Researcher: The target is an ABC transporter domain-containing protein from bacteria, and the sequence may be one domain of it.
Target sequence: MQIKVENVTKKIGQAMVLNQINMELESGTIYGLKGKNGSGKTMLMRMVCGLILPTHGRIMIDGKILGKDFSFPPNAGALIETPGFLGGYSGFDNLKMLTDIQQKVDDTAIAEALRKVGLDPEEKKKYKKYSLGMKQKLGIAAAIVEDPELIVLDEPTNALDEGSVERLRKILLEFKEKGALILLSSHDTEELKYLSDVIFYMENGCLKEIKETVS
Starting binder sequence: MLEKIVKKFLDAVREDLGIPITEEAAEAFQEALEEMIKNGEKNAGILVQEFIREMQEVKEEEEAAQ

Folding the sequences together gives this model.
């Protein structure tokens, strides 16, 4: 999978949220987006997921124009902003709602995704009673449960302790080794250096710098 | 089979959030899933989570208007 972000601009009202973004992303690499809140990270991630269209420019996936030739990136999992789960259901049952649509995976895969993020697959507690850390882990589990080729995670270390960040790193390395394209965001440079192969530095809707990490 | 699965999902959202889902919202969700399947796309999780998040915003707006 190759993703080309070509001269992407986004205006909302009079605000220039993204200004002439150019990026090339390839399978088997972990990419980080570094920037403060309001730098345009979340908007760019929503565009890569097909959830919003650019005002100008285009996003291409394997030579096809997203939002013109197809509506959504193929075989993608995402955690963007607040995860959409039903408070009256367990973590397992919330994941079952997602997986039932395409029936690509079974209950074993759901349980495994939950274990990978450090959640108990047999937990009966309802989502509304989850701690912020548990909610974040469920969002990560939802993003990986269907074995995607593209993974997009917005601030995935938020509310995670050091041990859970290490679990996340191991998950990302496993998917990278399988050839997944992974896009993460953070406002913390050291976290991104720990998790990513390449970091895009964003400020005020612009791409300022690109650096490979030395690991 | 998709219609039955989508109906079950929409019923669960409606009951959990305690809100009506407009015909426009339900049709848009159904159409997005149908296009996904037609094109061989595998993005159900993204669409499901985005739909739930949108309905949660509707609930919050209704509560704020009271």
């Amino acid at each position: 999978m190759q993703i080309k972000v070509e001269n992407v601009t986004k205006k909302i009202g009079q605000a220039m949220v993204l200004n002439q973004i150019n990026m090339e992303l390839e399978s088997g690499t972990i990419y980080g987006l570094k920037g403060k809140n309001g730098s345009g990270k979340t908007m760019l991630m929503r565009m890569v997921c097909g959830l919003i269209l650019p005002t100008h420019g285009r996003i291409m996936i394997d030579g096809k124009i997203l939002g013109k030739d197809f509506s959504f990136p193929p075989n993608a999992g995402a955690l963007i902003e607040t995860p959409g789960f039903l408070g009256g259901y367990s973590g397992f049952d919330n994941l079952k709602m997602l997986t039932d649509i395409q029936q690509k995976v079974d209950d074993t895969a759901i349980a495994e995704a939950l274990r990978k993020v450090g959640l108990d697959p047999e937990e009966k507690k309802k989502y509304k009673k989850y701690s912020l850390g548990m909610k974040q882990k469920l969002g990560i589990a939802a993003a990986i449960v269907e074995d995607p080729e593209l993974i997009v995670l917005d601030e995935p270390t938020n509310a995670l302790d050091e041990g859970s960040v290490e679990r996340l790193r191991k998950i990302l390395l496993e998917f990278k080794e399988k050839g997944a394209l992974i896009l993460l965001s953070s406002h913390d440079t050291e976290e991104l250096k720990y998790l990513s192969d390449v970091i895009f530095y964003m400020e005020n809707g612009c791409l300022k710098e690109i650096k490979e990490t030395v690991s | 089979m998709l219609e039955k699965i989508v109906k079950k999902f929409l019923d669960a959202v409606r009951e959990d959030l305690g809100i009506p889902i407009t015909e426009e919202a339900a049709e848009a969700f159904q159409e997005a899933l149908e296009e996904m399947i037609k094109n061989g796309e595998k993005n159900a999780g993204i669409l499901v989570q985005e739909f739930i998040r949108e309905m949660q915003e509707v609930k919050e707006e209704e509560e704020a208007a009271q």
All structures here are predicted, and each effect comes from comparing a structure prediction model's interface scores for two designs, so nothing is measured. The first mutant has glutamine in place of Met36, in the binder's helix 2. What does that do?

Modeller: It is predicted to leave binding about the same, so the starting design remains the best design so far. Met36 packs against the target's Gln102, while Gln36 only grazes the target's Phe72. Two neighboring contacts, from Glu41 and Lys42, also disappear. Probably this side chain contributes little in either form.

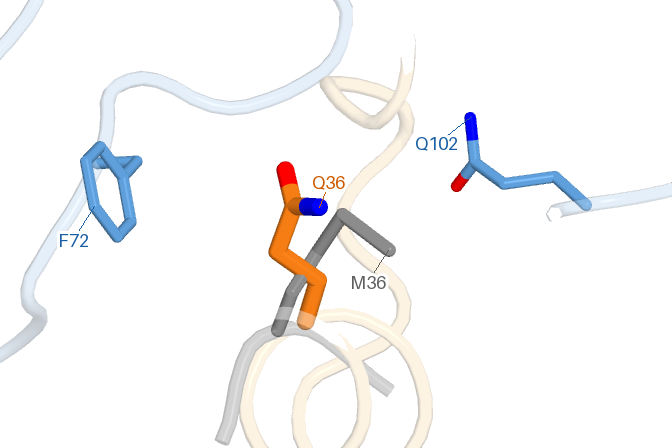
Glutamine (orange) in place of the binder's Met36 (gray), with the target's Phe72 and Gln102 in blue. The close-ups each come from a single predicted structure, whose polar contacts are dashed; the text counts only contacts that most of the models share.

Researcher: Next come two changes in helix 3: alanine in place of Ile46 and arginine in place of Gln56. How does this mutant compare?

Modeller: The pair is predicted to weaken binding greatly, and it is not carried forward. Ile46 packs against the target's Cys49, Leu51, Ala76 and Ala78; Ala46 merely grazes Ala78. Arg56 still makes the hydrogen bond to the backbone of the target's Phe85 that Gln56 made. The lost bulk at 46 is the likelier cause, though the two changes are not separated.

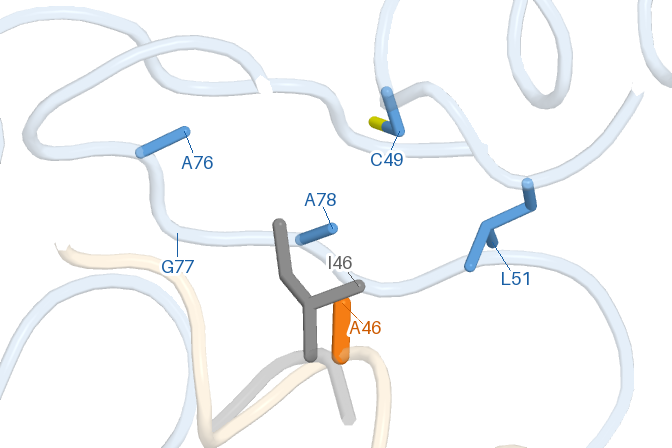
Alanine in place of the binder's Ile46, beside the target's Cys49, Leu51, Ala76, Gly77 and Ala78.

Researcher: What about lysine in place of Ala44 together with glutamate in place of Gln49, both in helix 3?

Modeller: This mutant is predicted to weaken binding, so the best design so far stands. Lys44 keeps Ala44's packing on the target's Ile101 and Gln102, and its backbone gains a hydrogen bond to Gln102. Gln49 packs on the target's Phe85 and Leu98, whereas Glu49 makes only light touches, including to Leu98 and Gly84. Elsewhere, Leu33 loses Ile101 and Glu35 loses its hydrogen bond to Ser71. The looser packing at 49 may matter, but neither change can be blamed alone.

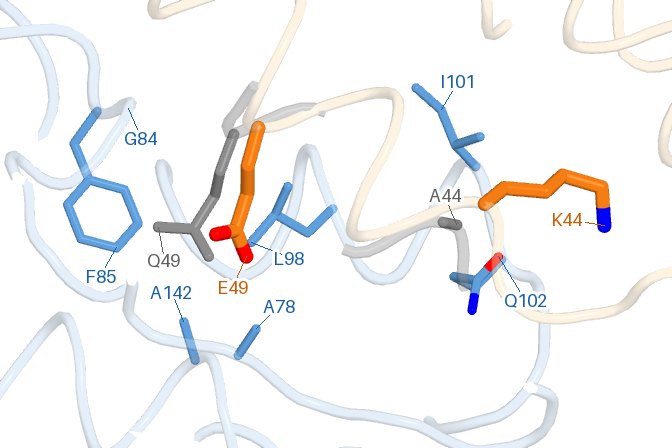
Glutamate in place of Gln49 and lysine in place of Ala44 on the binder, near the target's Phe85, Leu98, Ile101 and Gln102.

Researcher: Now a single change in helix 1: tryptophan in place of Asp16.

Modeller: Binding is predicted to weaken greatly, and the change is dropped. Asp16 packs on the target's Leu86 and Tyr89, and its side chain hydrogen-bonds to the backbone of Gly87 and Gly88. Trp16 packs on Leu86, Gly87, Gly88 and Lys128 without those hydrogen bonds. The probable problem is a bulky aromatic, uncharged side chain where a small acidic one sat. Here nothing else is changed, so the effect belongs to position 16.

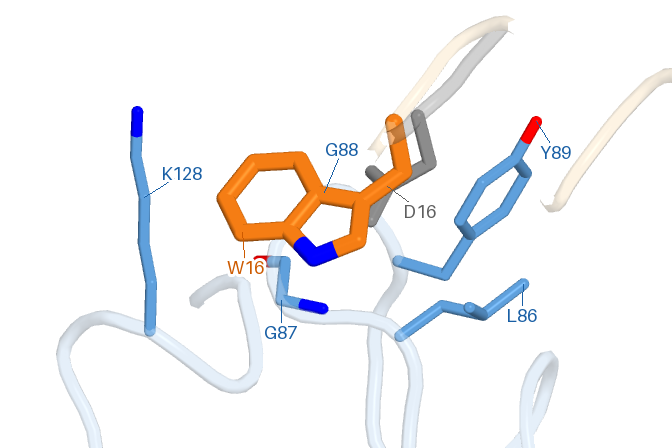
Tryptophan in place of the binder's Asp16, facing the target's Leu86, Gly87, Gly88, Tyr89 and Lys128.

Researcher: The next mutant combines serine in place of Glu35, in helix 2, with alanine in place of Ile52, in helix 3.

Modeller: Together they are predicted to weaken binding, and the best design so far is unchanged. Glu35 hydrogen-bonds to the target's Ser71, but Ser35 holds no lasting contact. Ile52 packs on the target's Gly84, Phe85 and Leu86, of which Ala52 keeps only Gly84. Both side chains become smaller and reach less of the target, a plausible reason for the loss; how it divides between them is unknown.

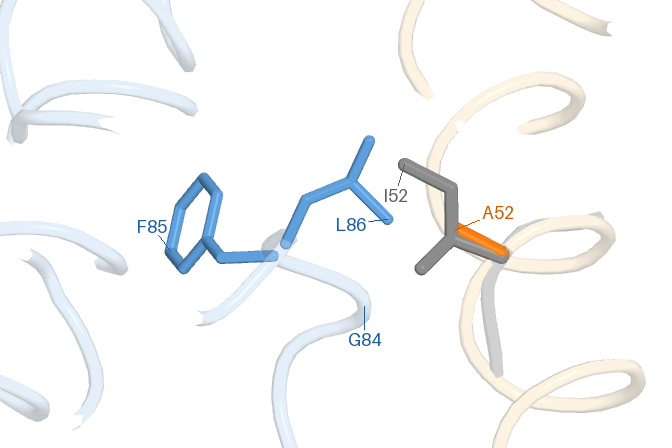
Alanine in place of the binder's Ile52, beside the target's Gly84, Phe85 and Leu86.

Researcher: And isoleucine in place of Glu41, in the loop before helix 3, with leucine in place of Gln49?

Modeller: This mutant is predicted to weaken binding greatly, so neither change is kept. Glu41's side chain hydrogen-bonds to the backbone of the target's Ser71 and packs on Phe72, and its own backbone hydrogen-bonds to Gln102. Gln49 packs on Phe85 and Leu98. For the mutant, the model gives no placement that can be trusted, so its new contacts can't be read. Isoleucine can't form Glu41's side-chain hydrogen bond, which may contribute.

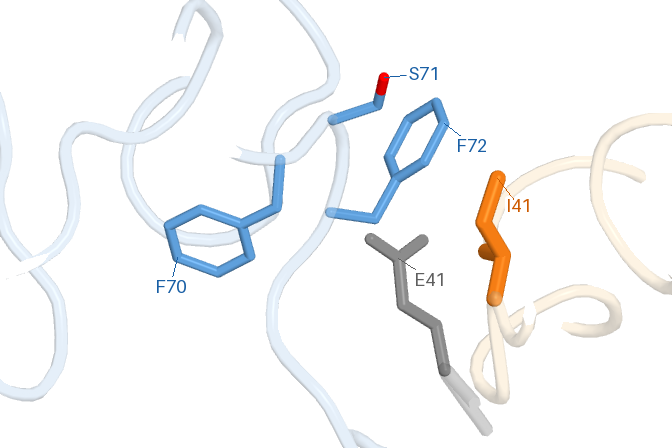
Isoleucine in place of the binder's Glu41, near the target's Phe70, Ser71 and Phe72.

Researcher: Suppose that loop instead takes leucine in place of Glu41 and asparagine in place of Lys42.

Modeller: Binding is predicted to weaken, and the best design so far stays as it was. Leu41 still packs on the target's Phe72, adds Pro74 and keeps the backbone hydrogen bond to Gln102, but the side-chain hydrogen bond to the backbone of Ser71 is gone. Asn42 keeps Lys42's packing on the target's Asn75 and Lys104 and adds hydrogen bonds to Ala76 and Gln102. The nonpolar side chain at 41 is a reasonable suspect, since Asn42 loses no contact, but the pair isn't separated.

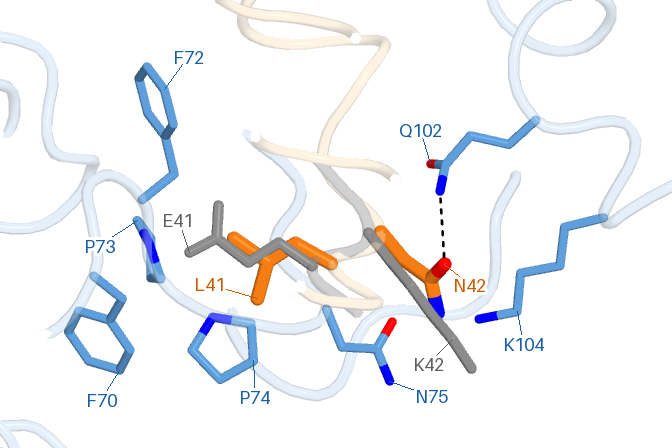
Asparagine in place of Lys42 and leucine in place of Glu41 on the binder, near the target's Phe72, Pro74, Asn75, Gln102 and Lys104.

Researcher: Then tyrosine in place of Asp16, combined with asparagine in place of Glu41?

Modeller: A large weakening of binding is predicted, and the mutant is set aside. Tyr16 packs on the target's Leu86, Gly87, Gly88 and Tyr89 and retains the hydrogen bonds to the backbone of both glycines. Asn41 shifts its side-chain hydrogen bonds from the backbone of Ser71 to that of Pro73 and Asn75. The contact list therefore looks full and doesn't itself explain the result. As with tryptophan, a small acid has given way to a bulky, uncharged aromatic, which may be the trouble, though the change at 41 could share in it.

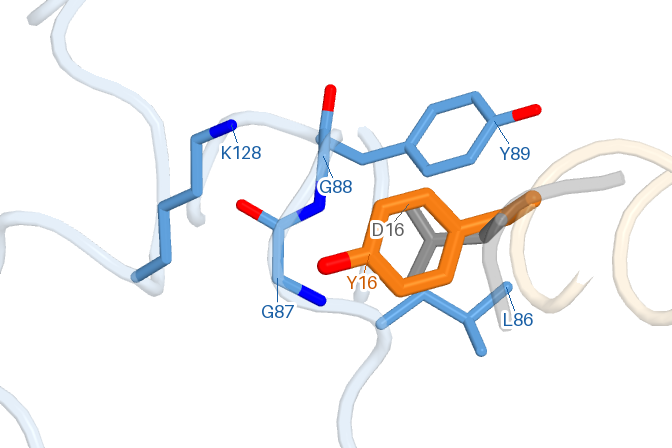
Tyrosine in place of the binder's Asp16, against the target's Leu86, Gly87, Gly88, Tyr89 and Lys128.

Researcher: Asparagine in place of Lys42 returns, this time with lysine in place of Arg53 in helix 3, while Glu41 stays. What is the outcome?

Modeller: This mutant is predicted to strengthen binding and becomes the best design so far. Asn42 keeps the packing on the target's Asn75 and Lys104, and adds hydrogen bonds to Asn75 and, between backbones, to Ala76. Arg53 has a salt bridge with the target's Glu81 but sits near the like-charged Arg46. Lys53 instead hydrogen-bonds to the backbone of Ile80 and Thr82 and packs on Pro83 and Gly84. The added polar contacts probably help, but the credit can't be divided between the two changes.

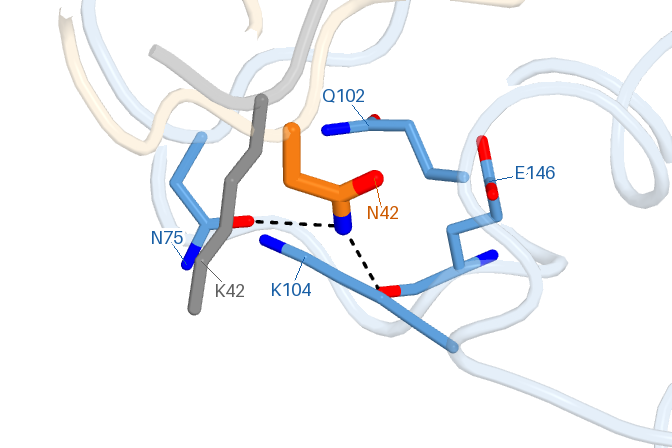
Asparagine in place of the binder's Lys42, beside the target's Asn75, Gln102, Lys104 and Glu146.

Researcher: Building on that design, what does asparagine in place of Ile5, in helix 1, do?

Modeller: Binding is predicted to stay about the same, and the change is not adopted. Ile5 packs on the target's Asp100 and Ile101. Asn5 packs on both too, and its side chain hydrogen-bonds to their backbone. Those polar contacts may simply offset the nonpolar surface given up.

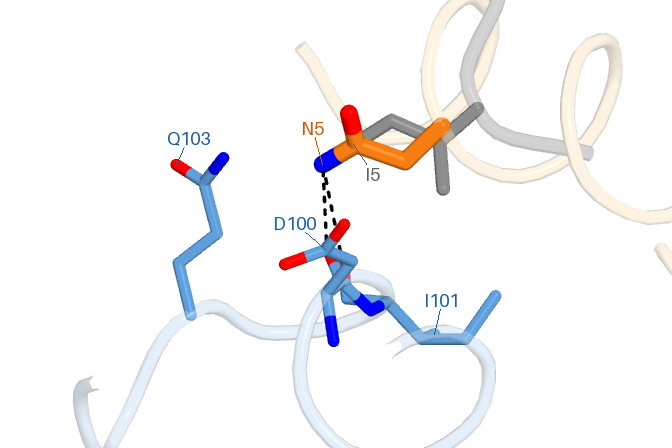
Asparagine in place of the binder's Ile5, near the target's Asp100, Ile101 and Gln103.

Researcher: And glutamate in place of Asn39, at the helix 2 end of the interface?

Modeller: No clear change in binding is predicted, so the best design so far remains in place. Asn39 has no lasting contact with the target. Glu39 packs on the target's Phe70 and hydrogen-bonds to the backbone of Ser71. Nearby, Asn43 trades its backbone hydrogen bond to Gln102 for a side-chain one to the backbone of Ala76. The contacts don't show why the gain at 39 counts for so little.

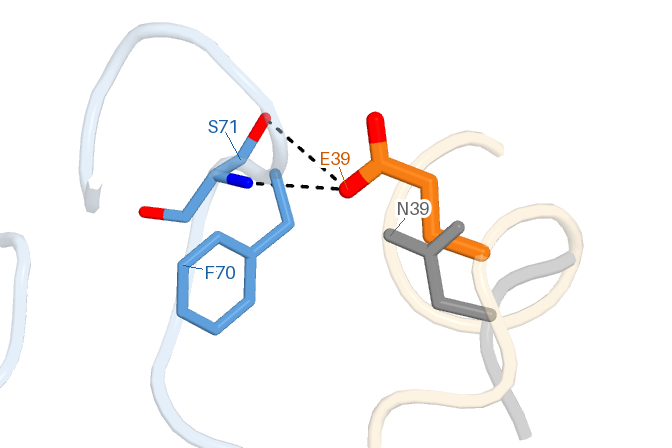
Glutamate in place of the binder's Asn39, close to the target's Phe70 and Ser71.

Researcher: Two helix 3 changes follow: arginine in place of Glu50 and alanine in place of Lys53.

Modeller: They are predicted to weaken binding greatly, and both are discarded. Glu50 packs on the target's Leu51, as does Arg50, but in the starting design Glu50 also forms a salt bridge with the target's Arg46. Ala53 loses Lys53's hydrogen bonds to the backbone of Ile80 and Thr82 and only lightly touches Thr82 and Gly84. Positive charge near Arg46 and the shortened side chain at 53 are both plausible causes, and they can't be told apart here.

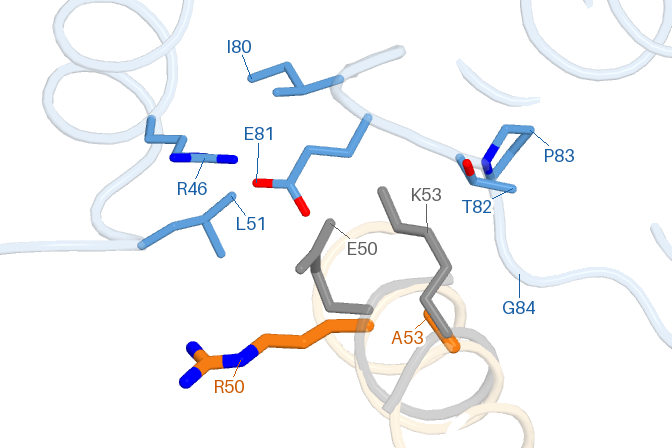
Alanine in place of Lys53 and arginine in place of Glu50 on the binder, near the target's Arg46, Leu51, Ile80, Thr82 and Gly84.

Researcher: What happens with valine in place of Asn43, in the loop, as the only change?

Modeller: It is predicted to strengthen binding, and this mutant is now the best design so far. Asn43 packs on the target's Ala76, with a side-chain hydrogen bond to the backbone of Pro73 and a backbone one to Gln102. Val43 gives up those hydrogen bonds and packs on Phe72, Pro73 and Ala76. A nonpolar side chain probably suits these largely nonpolar neighbors better. Being a single change, it earns the credit.

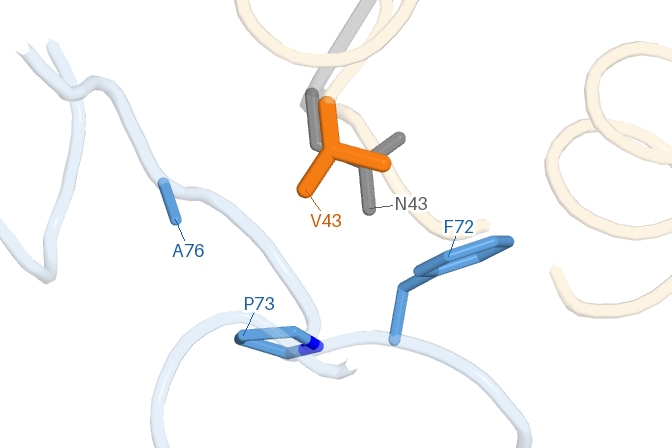
Valine in place of the binder's Asn43, against the target's Phe72, Pro73 and Ala76.

Researcher: With Val43 in place, consider tyrosine in place of Val13, in helix 1, and valine in place of Ile46, in helix 3.

Modeller: The combination is predicted to weaken binding greatly, and it goes no further. Val13 packs on the target's Leu86, and Ile46 on Cys49, Leu51, Ala76, Gly77 and Ala78. The mutant has no reliably predicted arrangement at the interface, so what replaces those contacts is unknown. Valine is smaller than isoleucine and may fill the site at 46 less well, but the larger side chain at 13 could equally be involved.

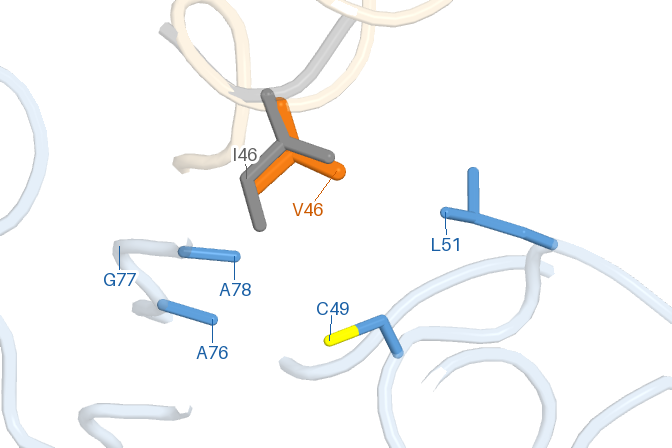
Valine in place of the binder's Ile46, beside the target's Cys49, Leu51, Ala76, Gly77 and Ala78.

Researcher: How about phenylalanine in place of Ala12, in helix 1, with isoleucine in place of Leu47, in helix 3?

Modeller: Binding is predicted to weaken greatly, leaving the best design so far unchanged. Ala12 packs on the target's Tyr89; Phe12 packs on Leu86 instead. Around it, Val13 and Asp16 lose their contacts with Leu86, and Asp16 loses its hydrogen bond to the backbone of Gly87. Ile47 still packs on Phe72, as Leu47 does. The bulk of Phe12 likely disturbs its neighbors, though a part for Ile47 isn't excluded.

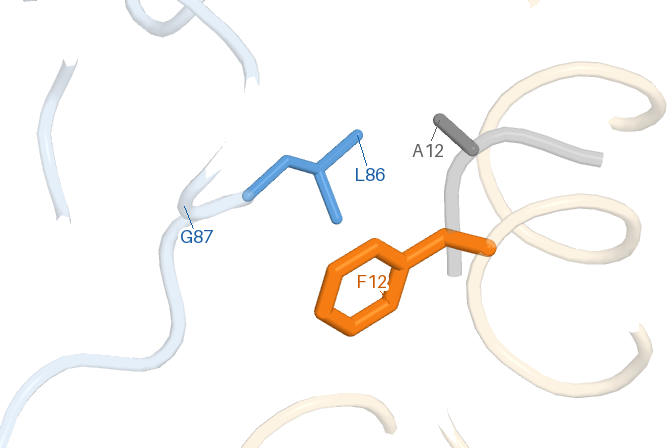
Phenylalanine in place of the binder's Ala12, with the old binder laid onto the new pose, near the target's Leu86 and Gly87.

Researcher: Isoleucine in place of Leu33, in helix 2?

Modeller: The prediction is for about equal binding, so Leu33 stays. Either side chain packs on the target's Ile101. The two are alike in size and both nonpolar, which probably explains the small effect.

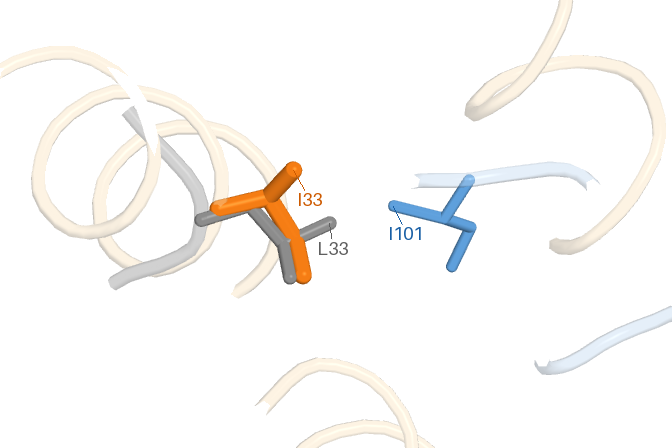
Isoleucine in place of the binder's Leu33, facing the target's Ile101.

Researcher: Glutamine in place of Met36 was tried on the starting design. What does it do on the current one?

Modeller: Again it is predicted to make little difference to binding, and Met36 is retained. Met36 packs on the target's Gln102; Gln36 hydrogen-bonds to Gln102 and packs on Phe72. Even with better contacts than in the first test, the position seems to carry little weight.

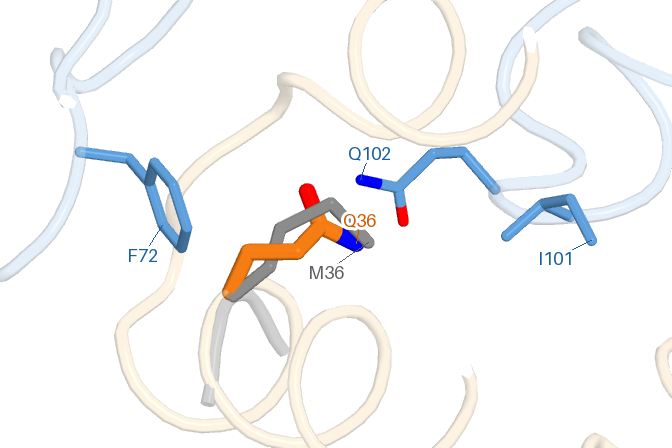
Glutamine in place of the binder's Met36, near the target's Phe72, Ile101 and Gln102.

Researcher: And glutamate in place of Asn39, repeated on this design?

Modeller: Binding is once more predicted to hold about level, and Asn39 stays. Asn39 brushes the target's Phe70 and Ser71, while Glu39 packs on Phe70 and hydrogen-bonds to both the side chain and the backbone of Ser71. As before, the contacts don't explain why this brings no clear gain.

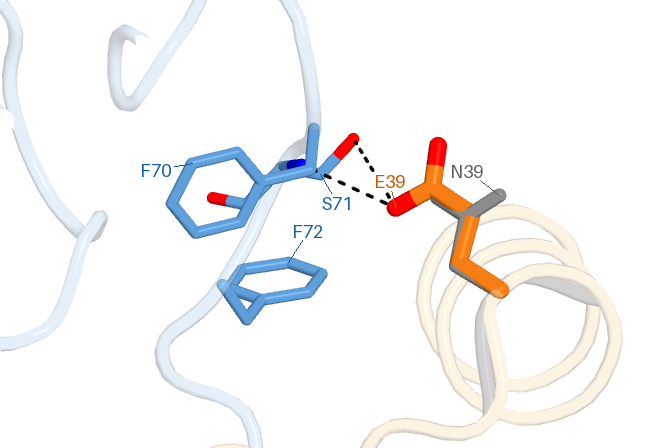
Glutamate in place of the binder's Asn39, near the target's Phe70, Ser71 and Phe72.

Researcher: Which design is best overall, and how does it compare with the start?

Modeller: It is the mutant with asparagine at 42, valine at 43 and lysine at 53. Compared with the start, it is predicted to strengthen binding greatly.
Final binder sequence: MLEKIVKKFLDAVREDLGIPITEEAAEAFQEALEEMIKNGENVAGILVQEFIKEMQEVKEEEEAAQ

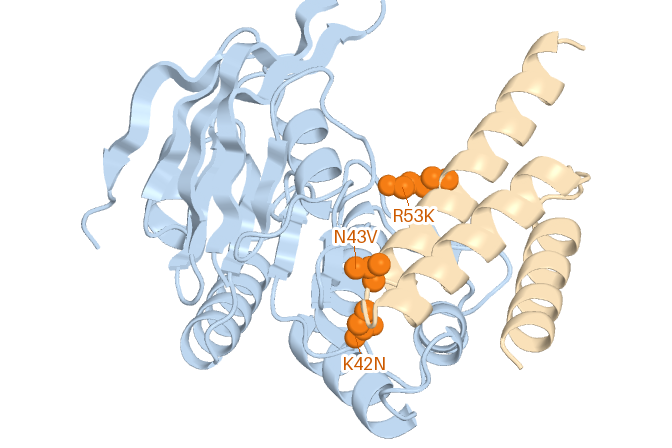
The whole final complex, target pale blue and binder pale orange, with the side chains that differ from the start as orange spheres.

Researcher: So what does this target want from a binder?

Modeller: The predictions favor a nonpolar core in helix 3. Ile46 fills the site formed by the target's Cys49, Leu51, Ala76, Gly77 and Ala78, and both mutants that shrink it are predicted to bind far more weakly, though each carries a second change. Ile52, against Phe85 and Leu86, also looks worth keeping large, with the same doubt. In the loop, a nonpolar side chain at 43 suits Phe72, Pro73 and Ala76, and that gain is isolated.

Polar and charged positions matter too. A small acid is favored at 16, by the target's Gly87 and Gly88: tryptophan alone is costly, and tyrosine fares badly in company. Glu41 looks best left alone, since isoleucine, leucine and asparagine all appear in weaker mutants, always with a partner. An acid at 50 suits the target's Arg46, and a long side chain at 53 can reach the backbone of Ile80 and Thr82, but the test of these two was joint. Asparagine at 42 helps alongside Lys53, yet appears in a weaker mutant alongside Leu41, so its own value is unsettled.

What to avoid, on these predictions, is bulk at 16 and probably at 12, trimming at 46, and positive charge at 50. Positions 5, 33, 36 and 39 tolerate the changes tried. Finally, more contacts don't guarantee stronger predicted binding: Tyr16 and Glu39 both add some without any gain.